A nanobody against a bacterial HTH luxR-type domain-containing protein

The binder covers a mostly helical surface of this bacterial HTH luxR-type domain-containing protein, where a patch of phenylalanine, valine and leucine side chains is bordered by acidic residues and arginines. All structures and all effects on binding described here come from a prediction model, and none from an experiment.

Target sequence: MDDRPAQDGGHGGHPVTEAFDELFQAYEQKIFNLVYRLVGDYEDAADLTSDTFVRALRAYDRFRGDAQPYTWLYRIALNLCKNYFRQQRHRSRVHSFSLDSPVTSEEGEVPREIEDGRAAPQQQVEAKELGGEVQKCLLALRPDFRALILLRDLQGLSYREIGSILGCSEKAVKSRLFRARAQLRDALSPYLSE

Starting nanobody: QVQLVESGGGVVQPGRSLRLSCAASGSSGKVIMAGWYRQAPGKQRELVASIIVRDDTTNYADSVKGRFTISRDNSKNTMYLQMNSLKPEDTAVYYCYAYYRYRGSSGVVSSGLYWGQGTQVTVSS

Backbone model:
């Protein structure tokens, strides 16, 4: 590395730091925005995002040769969120996050201050158009349906990418997403009387 | 903004010990994880040891398990790697790293991953 010698903590030229730094810079905000929308709590989302990158850094040698190493980030994040929801269920009087249960945790704050640079602007605009009502309705969905909508409609991932992350076929993604969107639409209908 | 300064590298005979230090400065953030990587000539970089600050969970490469110990001194913002029973195959440049979380004045959380400049460890007979 013979570019700028005053690089902040970085060491150009050794493969782990260079490639992982690029992955970190490209995806840290995307992962945070996904996790925040999944769990609805800003501080818990910050913790889960940090845990995602801790695990990714420790495991980087295992996935750095993959054609799409970022799919490992999404897998790690979603697994951590699954564990988070399982722990929420086992706290006294907490209902599951399925559609059959109301939102059992406090509502997340409106995420205006976290939208900068978190996802592509066009994906954030969809969520922004409905504001707090959309977030409330997302939090009422089953976590797996919520994840599907967020991966496709917020993060802009293809059906193939989502299938790779979730371990299922593109057809299964399409079918499940159709059902997830229908449930979100039904939950939103009281707020959309235009 | 964070600077990591390494020390303690050098040349030693096989079977001897070294202690590496990594002092952090210039941060008001909270360290989430810290650790050490190494790179030997002609080899890929390898995670040597790491510690998660929240619960002190440690992880070690199989090649160093039982011989190396990572530790922290929170009062000095310093991380250590105690390297015992050194072997020629431990010869490498050792880099410390730290993953920090920051909270700005607006309450927005951000994070950063920082690396030291490396210190040479040479184990030769």

Numbering is sequential along each chain and follows no antibody scheme. Swaps are always in the binder, and target residues are marked as such. At the start, CDR3 spans target F20, F24 and the acidic E28, E43 and D47, while CDR1 and CDR2 lie around target V54 and R58. This design is the first running best.

Mutant 1. T58S/R103Q/L113I/Y114K. In CDR3, R103 forms a salt bridge with target E43, L113 rests on target F20 and Y114 has no stable partner, while T58 in CDR2 grazes target R58. The set is predicted to be tolerated, ranking about level, and is not kept. Q103 loses the bridge, but S58 and I113 keep the old contacts. The binder moves, and its I32 and R101 reach target S50. The bridge seems dispensable, or else these gains offset it.

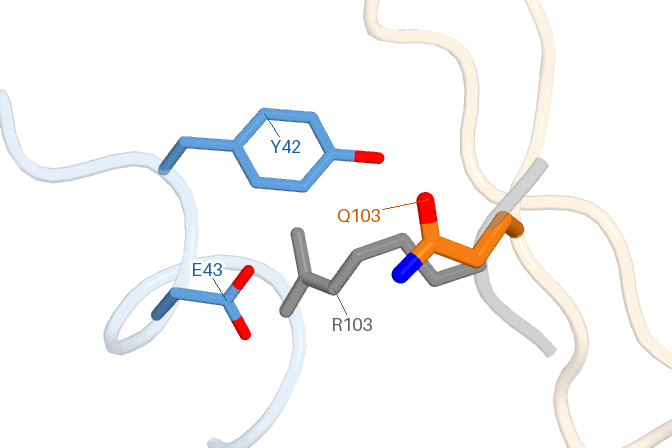
R103Q beside target Y42 and E43, with the old side chain gray, the new one orange and target residues blue. These views use one predicted model apiece and draw its polar contacts as dashes; some don't hold up in repeat predictions, and the text doesn't count them.

Mutant 2. M33I/R54K/Y99M/V108T. M33 in CDR1 lies against target V54, and R54 in CDR2 pairs with target D51. In CDR3, Y99 covers target F24 and S50, and V108 brushes target Y42. The modelled interaction is about unchanged, so the running best stands. In an adjusted pose, I33 and M99 preserve the packing, plausibly because both are largely nonpolar. K54 pairs with target D47 and T108 makes a backbone hydrogen bond to target Y42, while the bridge to target E43 disappears again.

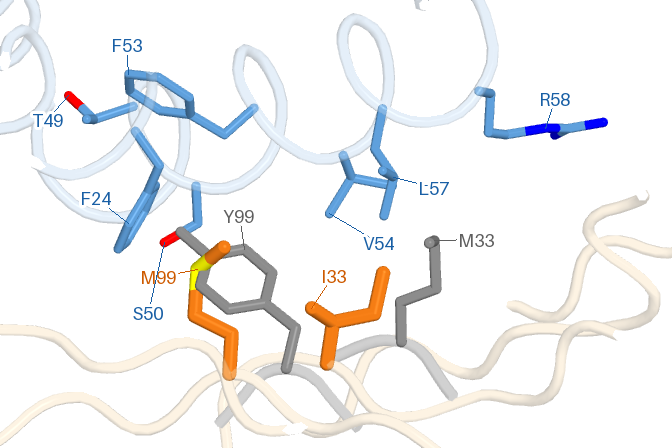
Y99M and M33I with target F24, S50, F53 and V54.

Mutant 3. Y97F/Y99R/G107V/V108I. All four are in CDR3, where Y97 leans on target L57, Y99 covers target F24 and S50, and G107 and V108 skim target Y42. The mutant ranks far lower and is dropped. It cannot be placed reliably, so there are no new contacts to read. Burying a charged arginine beside target F24 is a plausible cost, though no swap is isolated.

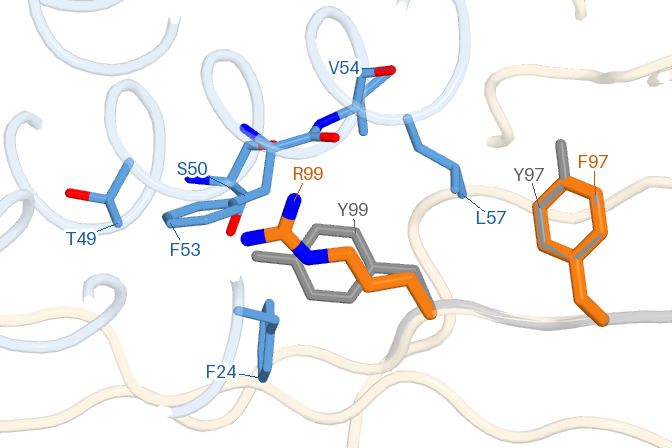
Y99R and Y97F laid onto the earlier design's pose, near target F24, S50 and L57.

Mutant 4. I51F/Y97W/Y99F/G107A. I51 in CDR2 has no lasting contact, Y97 meets target L57, Y99 meets target F24 and S50, and G107 grazes target Y42. This mutant is predicted to bind worse and is set aside. W97 moves to target V54, F99 adds target F53 and V54, and A107 reaches target Y36, while binder I52 leaves target V54. The bulkier rings may push the binder into a less suitable position despite the added contacts.

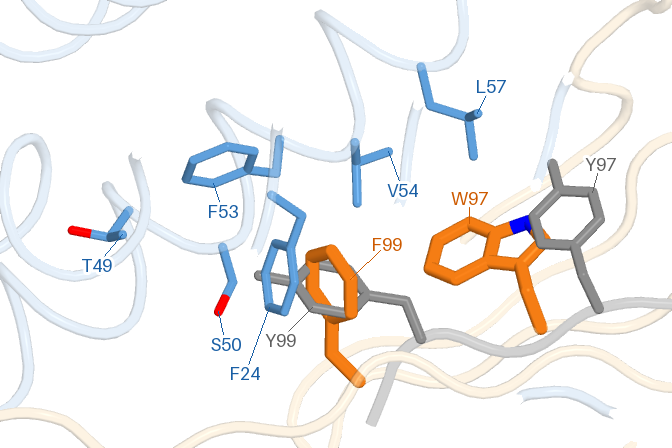
Y99F and Y97W among target F24, F53, V54 and L57.

Mutant 5. S50K/I52L/Y97H/S111E. In CDR2, S50 hydrogen-bonds to target R58 and I52 sits against target V54. In CDR3, Y97 contacts target L57 and S111 hydrogen-bonds to target E28. The combination is predicted to be severely damaging and is discarded. No dependable pose emerges. Charge repulsion is a likely contributor, since lysine would face the target's arginine and glutamate its glutamate.

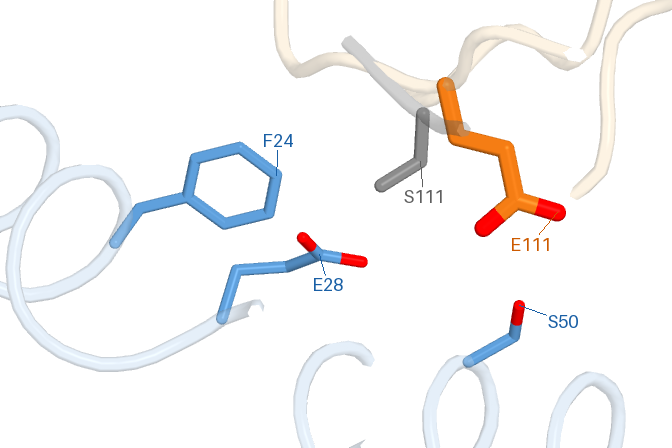
S111E laid onto the earlier design's pose, with target F24, E28 and S50.

Mutant 6. I32L/Y99F/R103G/G112L. I32 in CDR1 lightly contacts target S50. In CDR3, Y99 covers target F24 and S50, R103 pairs with target E43, and G112 skims target F24. The modelled interaction gets weaker, and the start remains the running best. L32 settles against target S50 and F99 spreads to target F53 and V54, but the salt bridge goes and binder I52 slips off target V54. The shifted pose or the missing tyrosine hydroxyl may matter, as losing the bridge is tolerated in earlier mutants.

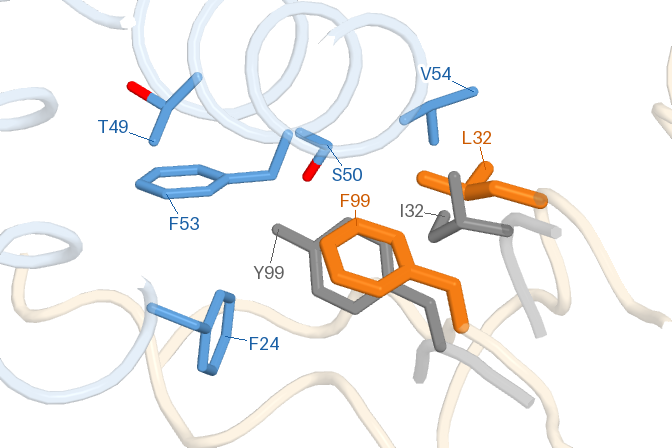
Y99F and I32L next to target F24, S50, F53 and V54.

Mutant 7. I32L/I52V/R54D/N59Q. I32 grazes target S50, while in CDR2 I52 rests on target V54, R54 pairs with target D51 and N59 brushes target R58. The mutant ranks higher and becomes the running best, with all four swaps carried forward. As the binder repositions, Q59 hydrogen-bonds to the backbone of target R58 and R101 lies closer against target D47. L32 and V52 make only light contacts, and D54 has no regular partner. Glutamine's extra reach may help, and the bridge to target D51 appears unnecessary.

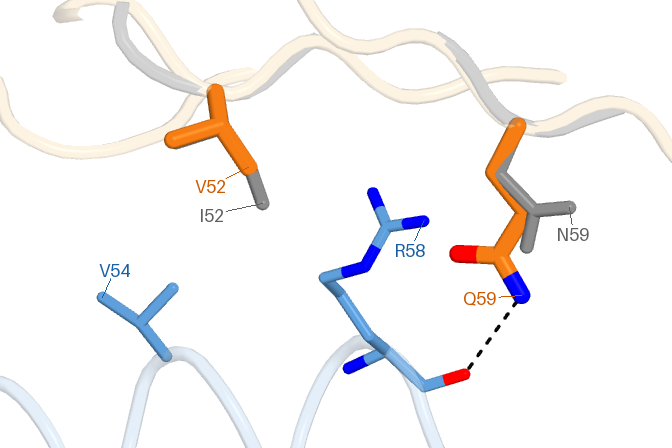
I52V and N59Q near target V54 and R58, with the old binder laid onto the new pose.

Mutant 8. T57S/R101V/S106W/V109E. In CDR3, R101 forms a salt bridge with target D47, and V109 lies on target Y42 and A46, with a backbone hydrogen bond to the former. S106 skims target E113, and T57 in CDR2 skims target R58. These swaps are expected to reduce affinity sharply and are not kept. The binder's placement becomes uncertain. Removing a positive charge and adding a negative one probably suits this acidic stretch poorly.

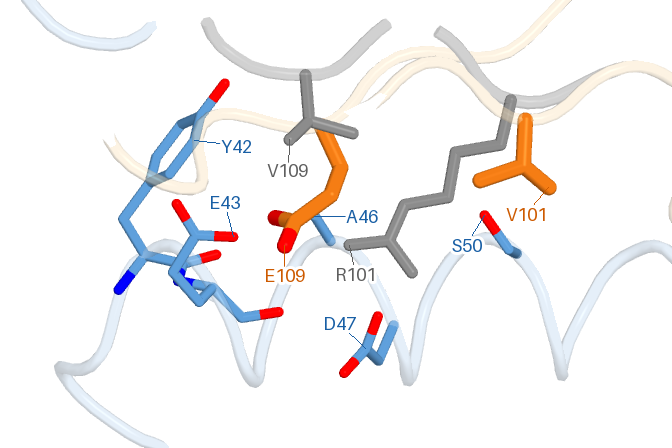
R101V and V109E laid onto the earlier design's pose, beside target Y42, E43, A46 and D47.

Mutant 9. L32I/S106N/S111K/L113V. S111 hydrogen-bonds to target E28, and L113 fits against target F20 and F24. L32 grazes target S50 and V54, as S106 does target E113. The mutant is predicted to bind far worse and is dropped. Its pose is too uncertain to interpret. Although lysine complements target E28 in charge, it may be too long for the site, and valine may fall short of the phenylalanines.

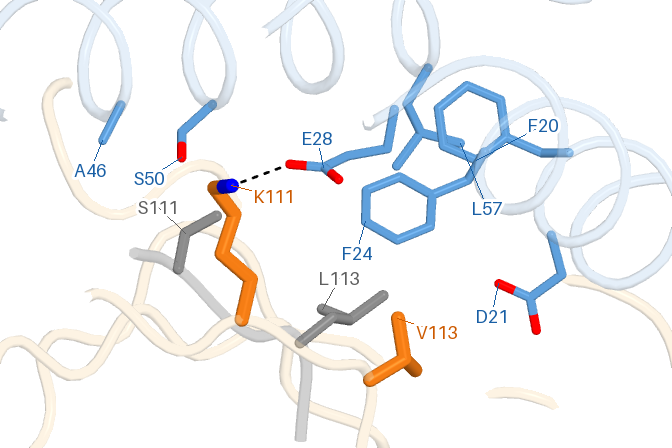
S111K and L113V with target F20, F24 and E28.

Mutant 10. L32I/S105R/S111K/L113N. L32 sits lightly by target S50 and V54, and S105 in CDR3 by target E113 and G117. S111 bonds to target E28, and L113 covers target F20 and F24. The ranking falls steeply, leaving the running best in place. No trustworthy complex results. Polar asparagine would suit the aromatic patch poorly, but L32I/S111K is shared with mutant 9 and could underlie both drops.

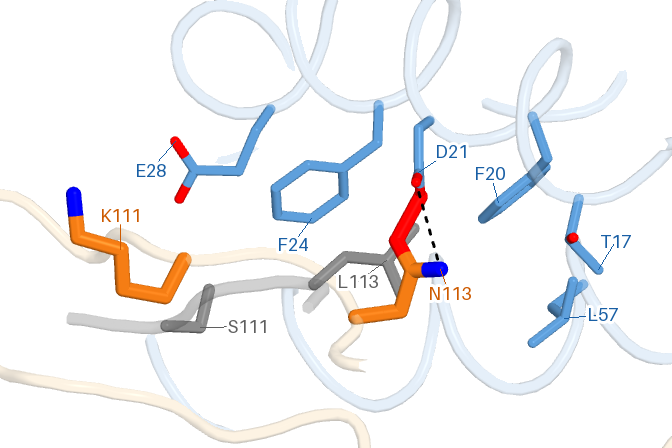
L113N and S111K near target F20, D21, F24 and E28.

Mutant 11. Q59N/Y99L/S105P/G112S. Q59 bonds to the backbone of target R58, and Y99 now spans target F24, S50, F53 and V54. S105 skims target E113 and G117, and G112 has no persistent contact. The modelled interaction gets much weaker, and the swaps are discarded. Without a reliable pose, the cause is a guess: leucine lacks the ring's broad face, asparagine has less reach, and proline could distort CDR3.

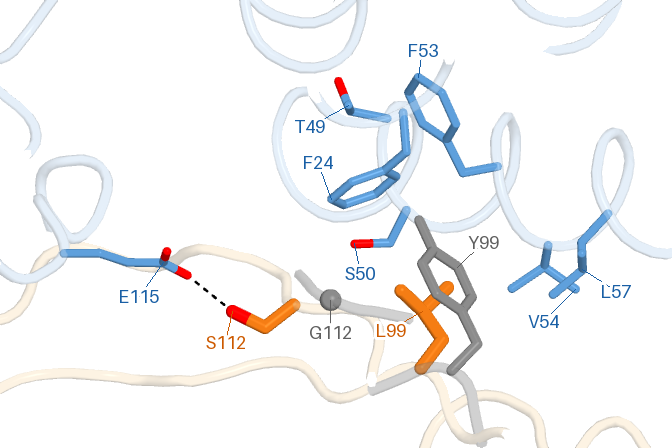
Y99L and G112S with target F24, S50, F53 and V54.

Mutant 12. Y99M/R103Y/S106D/G107S. Y99 covers target F24, S50, F53 and V54, and R103 pairs with target E43. S106 brushes target E113, and G107 brushes target Y42 and E43. This mutant ranks far lower and is not kept. M99 holds only target F53 and V54, the salt bridge is gone, and Q59 loses its bond to target R58, although new hydrogen bonds form to target Y42 and R58. Since Y99M is tolerated in mutant 2, the cost may lie in losing target F24 here, or in a more negative loop beside acidic residues.

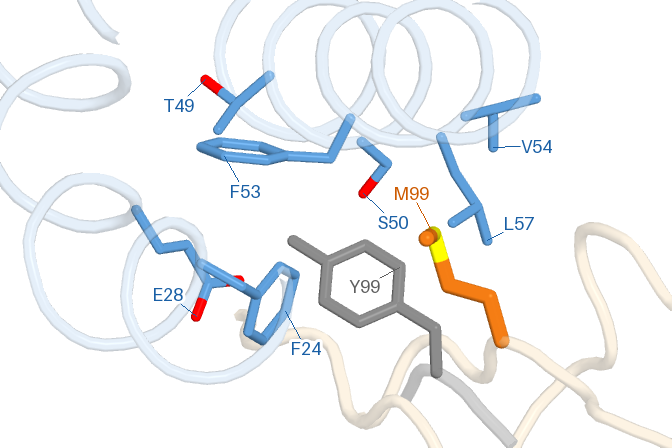
Y99M among target F24, S50, F53 and V54.

Mutant 13. T57L/R101V/S105D/S106G. R101 lies along target D47 and pairs with its charge. T57 grazes target R58, and both serines graze target E113. The set is predicted to be highly damaging and is dropped. The model finds no convincing placement. R101V recurs from mutant 8, which suggests that the bridge to target D47 matters, though other swaps accompany it both times.

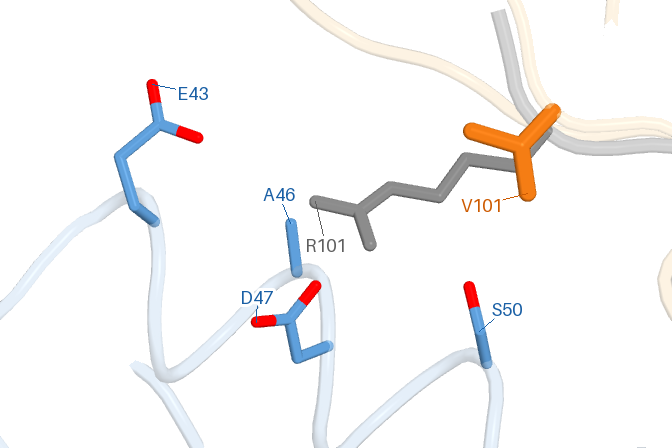
R101V laid onto the earlier design's pose, near target E43, A46, D47 and S50.

Mutant 14. M33S/Y99T/R103N/G107Q. M33 stretches across target V54, L57 and R58, and Y99 across target F24, S50, F53 and V54. R103 pairs with target E43, and G107 skims target Y42 and E43. Predicted binding is far worse, so the running best stays. No pose can be trusted. Small polar side chains at positions 33 and 99 would probably leave the hydrophobic patch poorly covered.

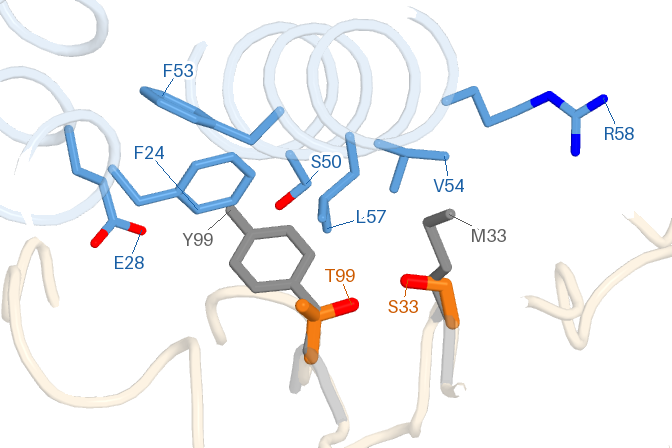
Y99T and M33S laid onto the earlier design's pose, with target F24, F53, V54 and L57.

Mutant 15. M33L/V52T/T57D/L113I. M33 contacts target V54, L57 and R58, and L113 contacts target F20 and F24. V52 brushes target V54 and R58, and T57 brushes the same arginine. The swaps are expected to enhance affinity, and all four join the running best. L33 keeps its partners and I113 adds target L57. Target R58 now meets T52, takes a salt bridge and a backbone hydrogen bond from D57, and hydrogen-bonds to binder S50. In the altered pose, framework L47 also gains a backbone hydrogen bond to target D61. Surrounding the arginine with polar and acidic partners is a likely source of the gain, though no swap is tested alone.

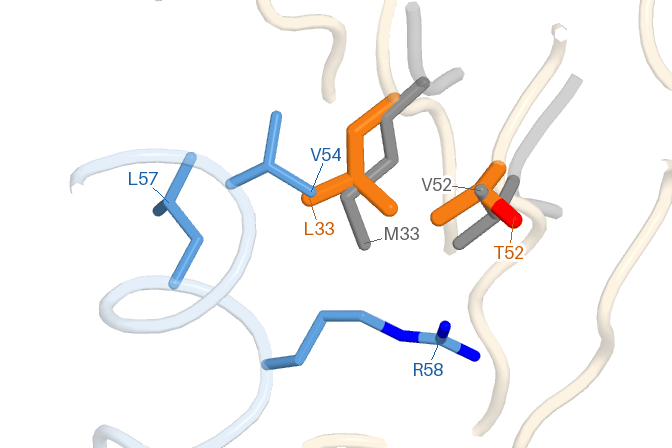
M33L and V52T beside target V54, L57 and R58.

Mutant 16. Q59N/Y99F/R103I/V109I. Q59 lies against target R58 and bonds to its backbone, and Y99 covers target F24, S50, F53, V54 and L57. R103 pairs with target E43, and V109 rests on target Y42 and A46. The mutant ranks lower and is set aside. N59 only grazes the arginine, F99 loses target L57 and I103 has no stable partner. These losses seem to outweigh the gains, which include I109 reaching target E43 and binder S111 bonding to target S50.

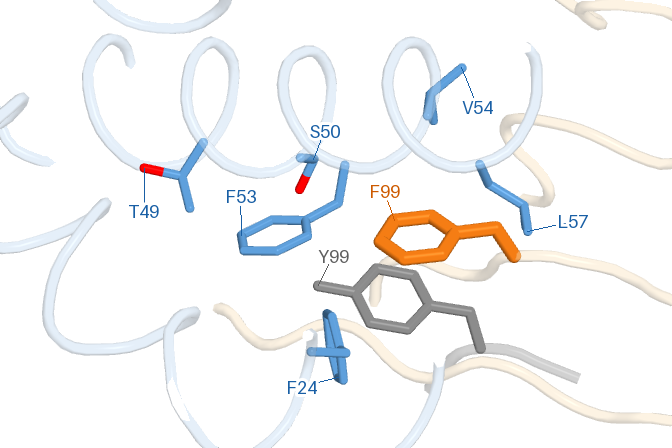
Y99F with target F24, F53, V54 and L57.

The overall best is mutant 15, which differs from the start by I32L/M33L/I52T/R54D/T57D/N59Q/L113I. It ranks far higher than the start, and its interface is predicted with moderate confidence.

Final nanobody: QVQLVESGGGVVQPGRSLRLSCAASGSSGKVLLAGWYRQAPGKQRELVASITVDDDDTQYADSVKGRFTISRDNSKNTMYLQMNSLKPEDTAVYYCYAYYRYRGSSGVVSSGIYWGQGTQVTVSS

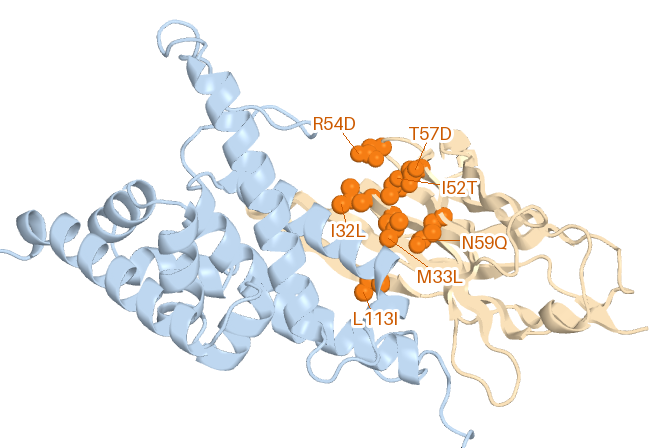
The whole final complex, with the target pale blue, the binder pale orange and side chains that differ from the start as orange spheres.

Against this target, the predictions favor a hydrophobic center with matched charges on either side. Binder Y99, L33 and I113 cover target F20, F24, F53, V54 and L57. Positions 33 and 113 appear to suit medium-sized aliphatic side chains. Tyrosine is the safest choice at 99, since every mutant replacing it ranks lower except one carrying methionine.

On one side, the predictions favor enclosing target R58 with small hydroxyl side chains at binder positions 50 and 52, aspartate at 57 and glutamine at 59. On the other, they favor arginine at binder position 101 for target D47 and a nonpolar residue at 109 for target Y42 and A46. Framework Q44, R45, L47 and W115 add hydrogen bonds around the edge. The bridge from binder R103 to target E43 persists but seems less important, and the one to target D51 can be given up.

The predictions argue against charged or small polar residues over the hydrophobic patch, long charged side chains at binder position 111, and added negative charge in CDR3 near the target's acidic residues. Because the swaps always come in groups, each of these preferences remains an inference.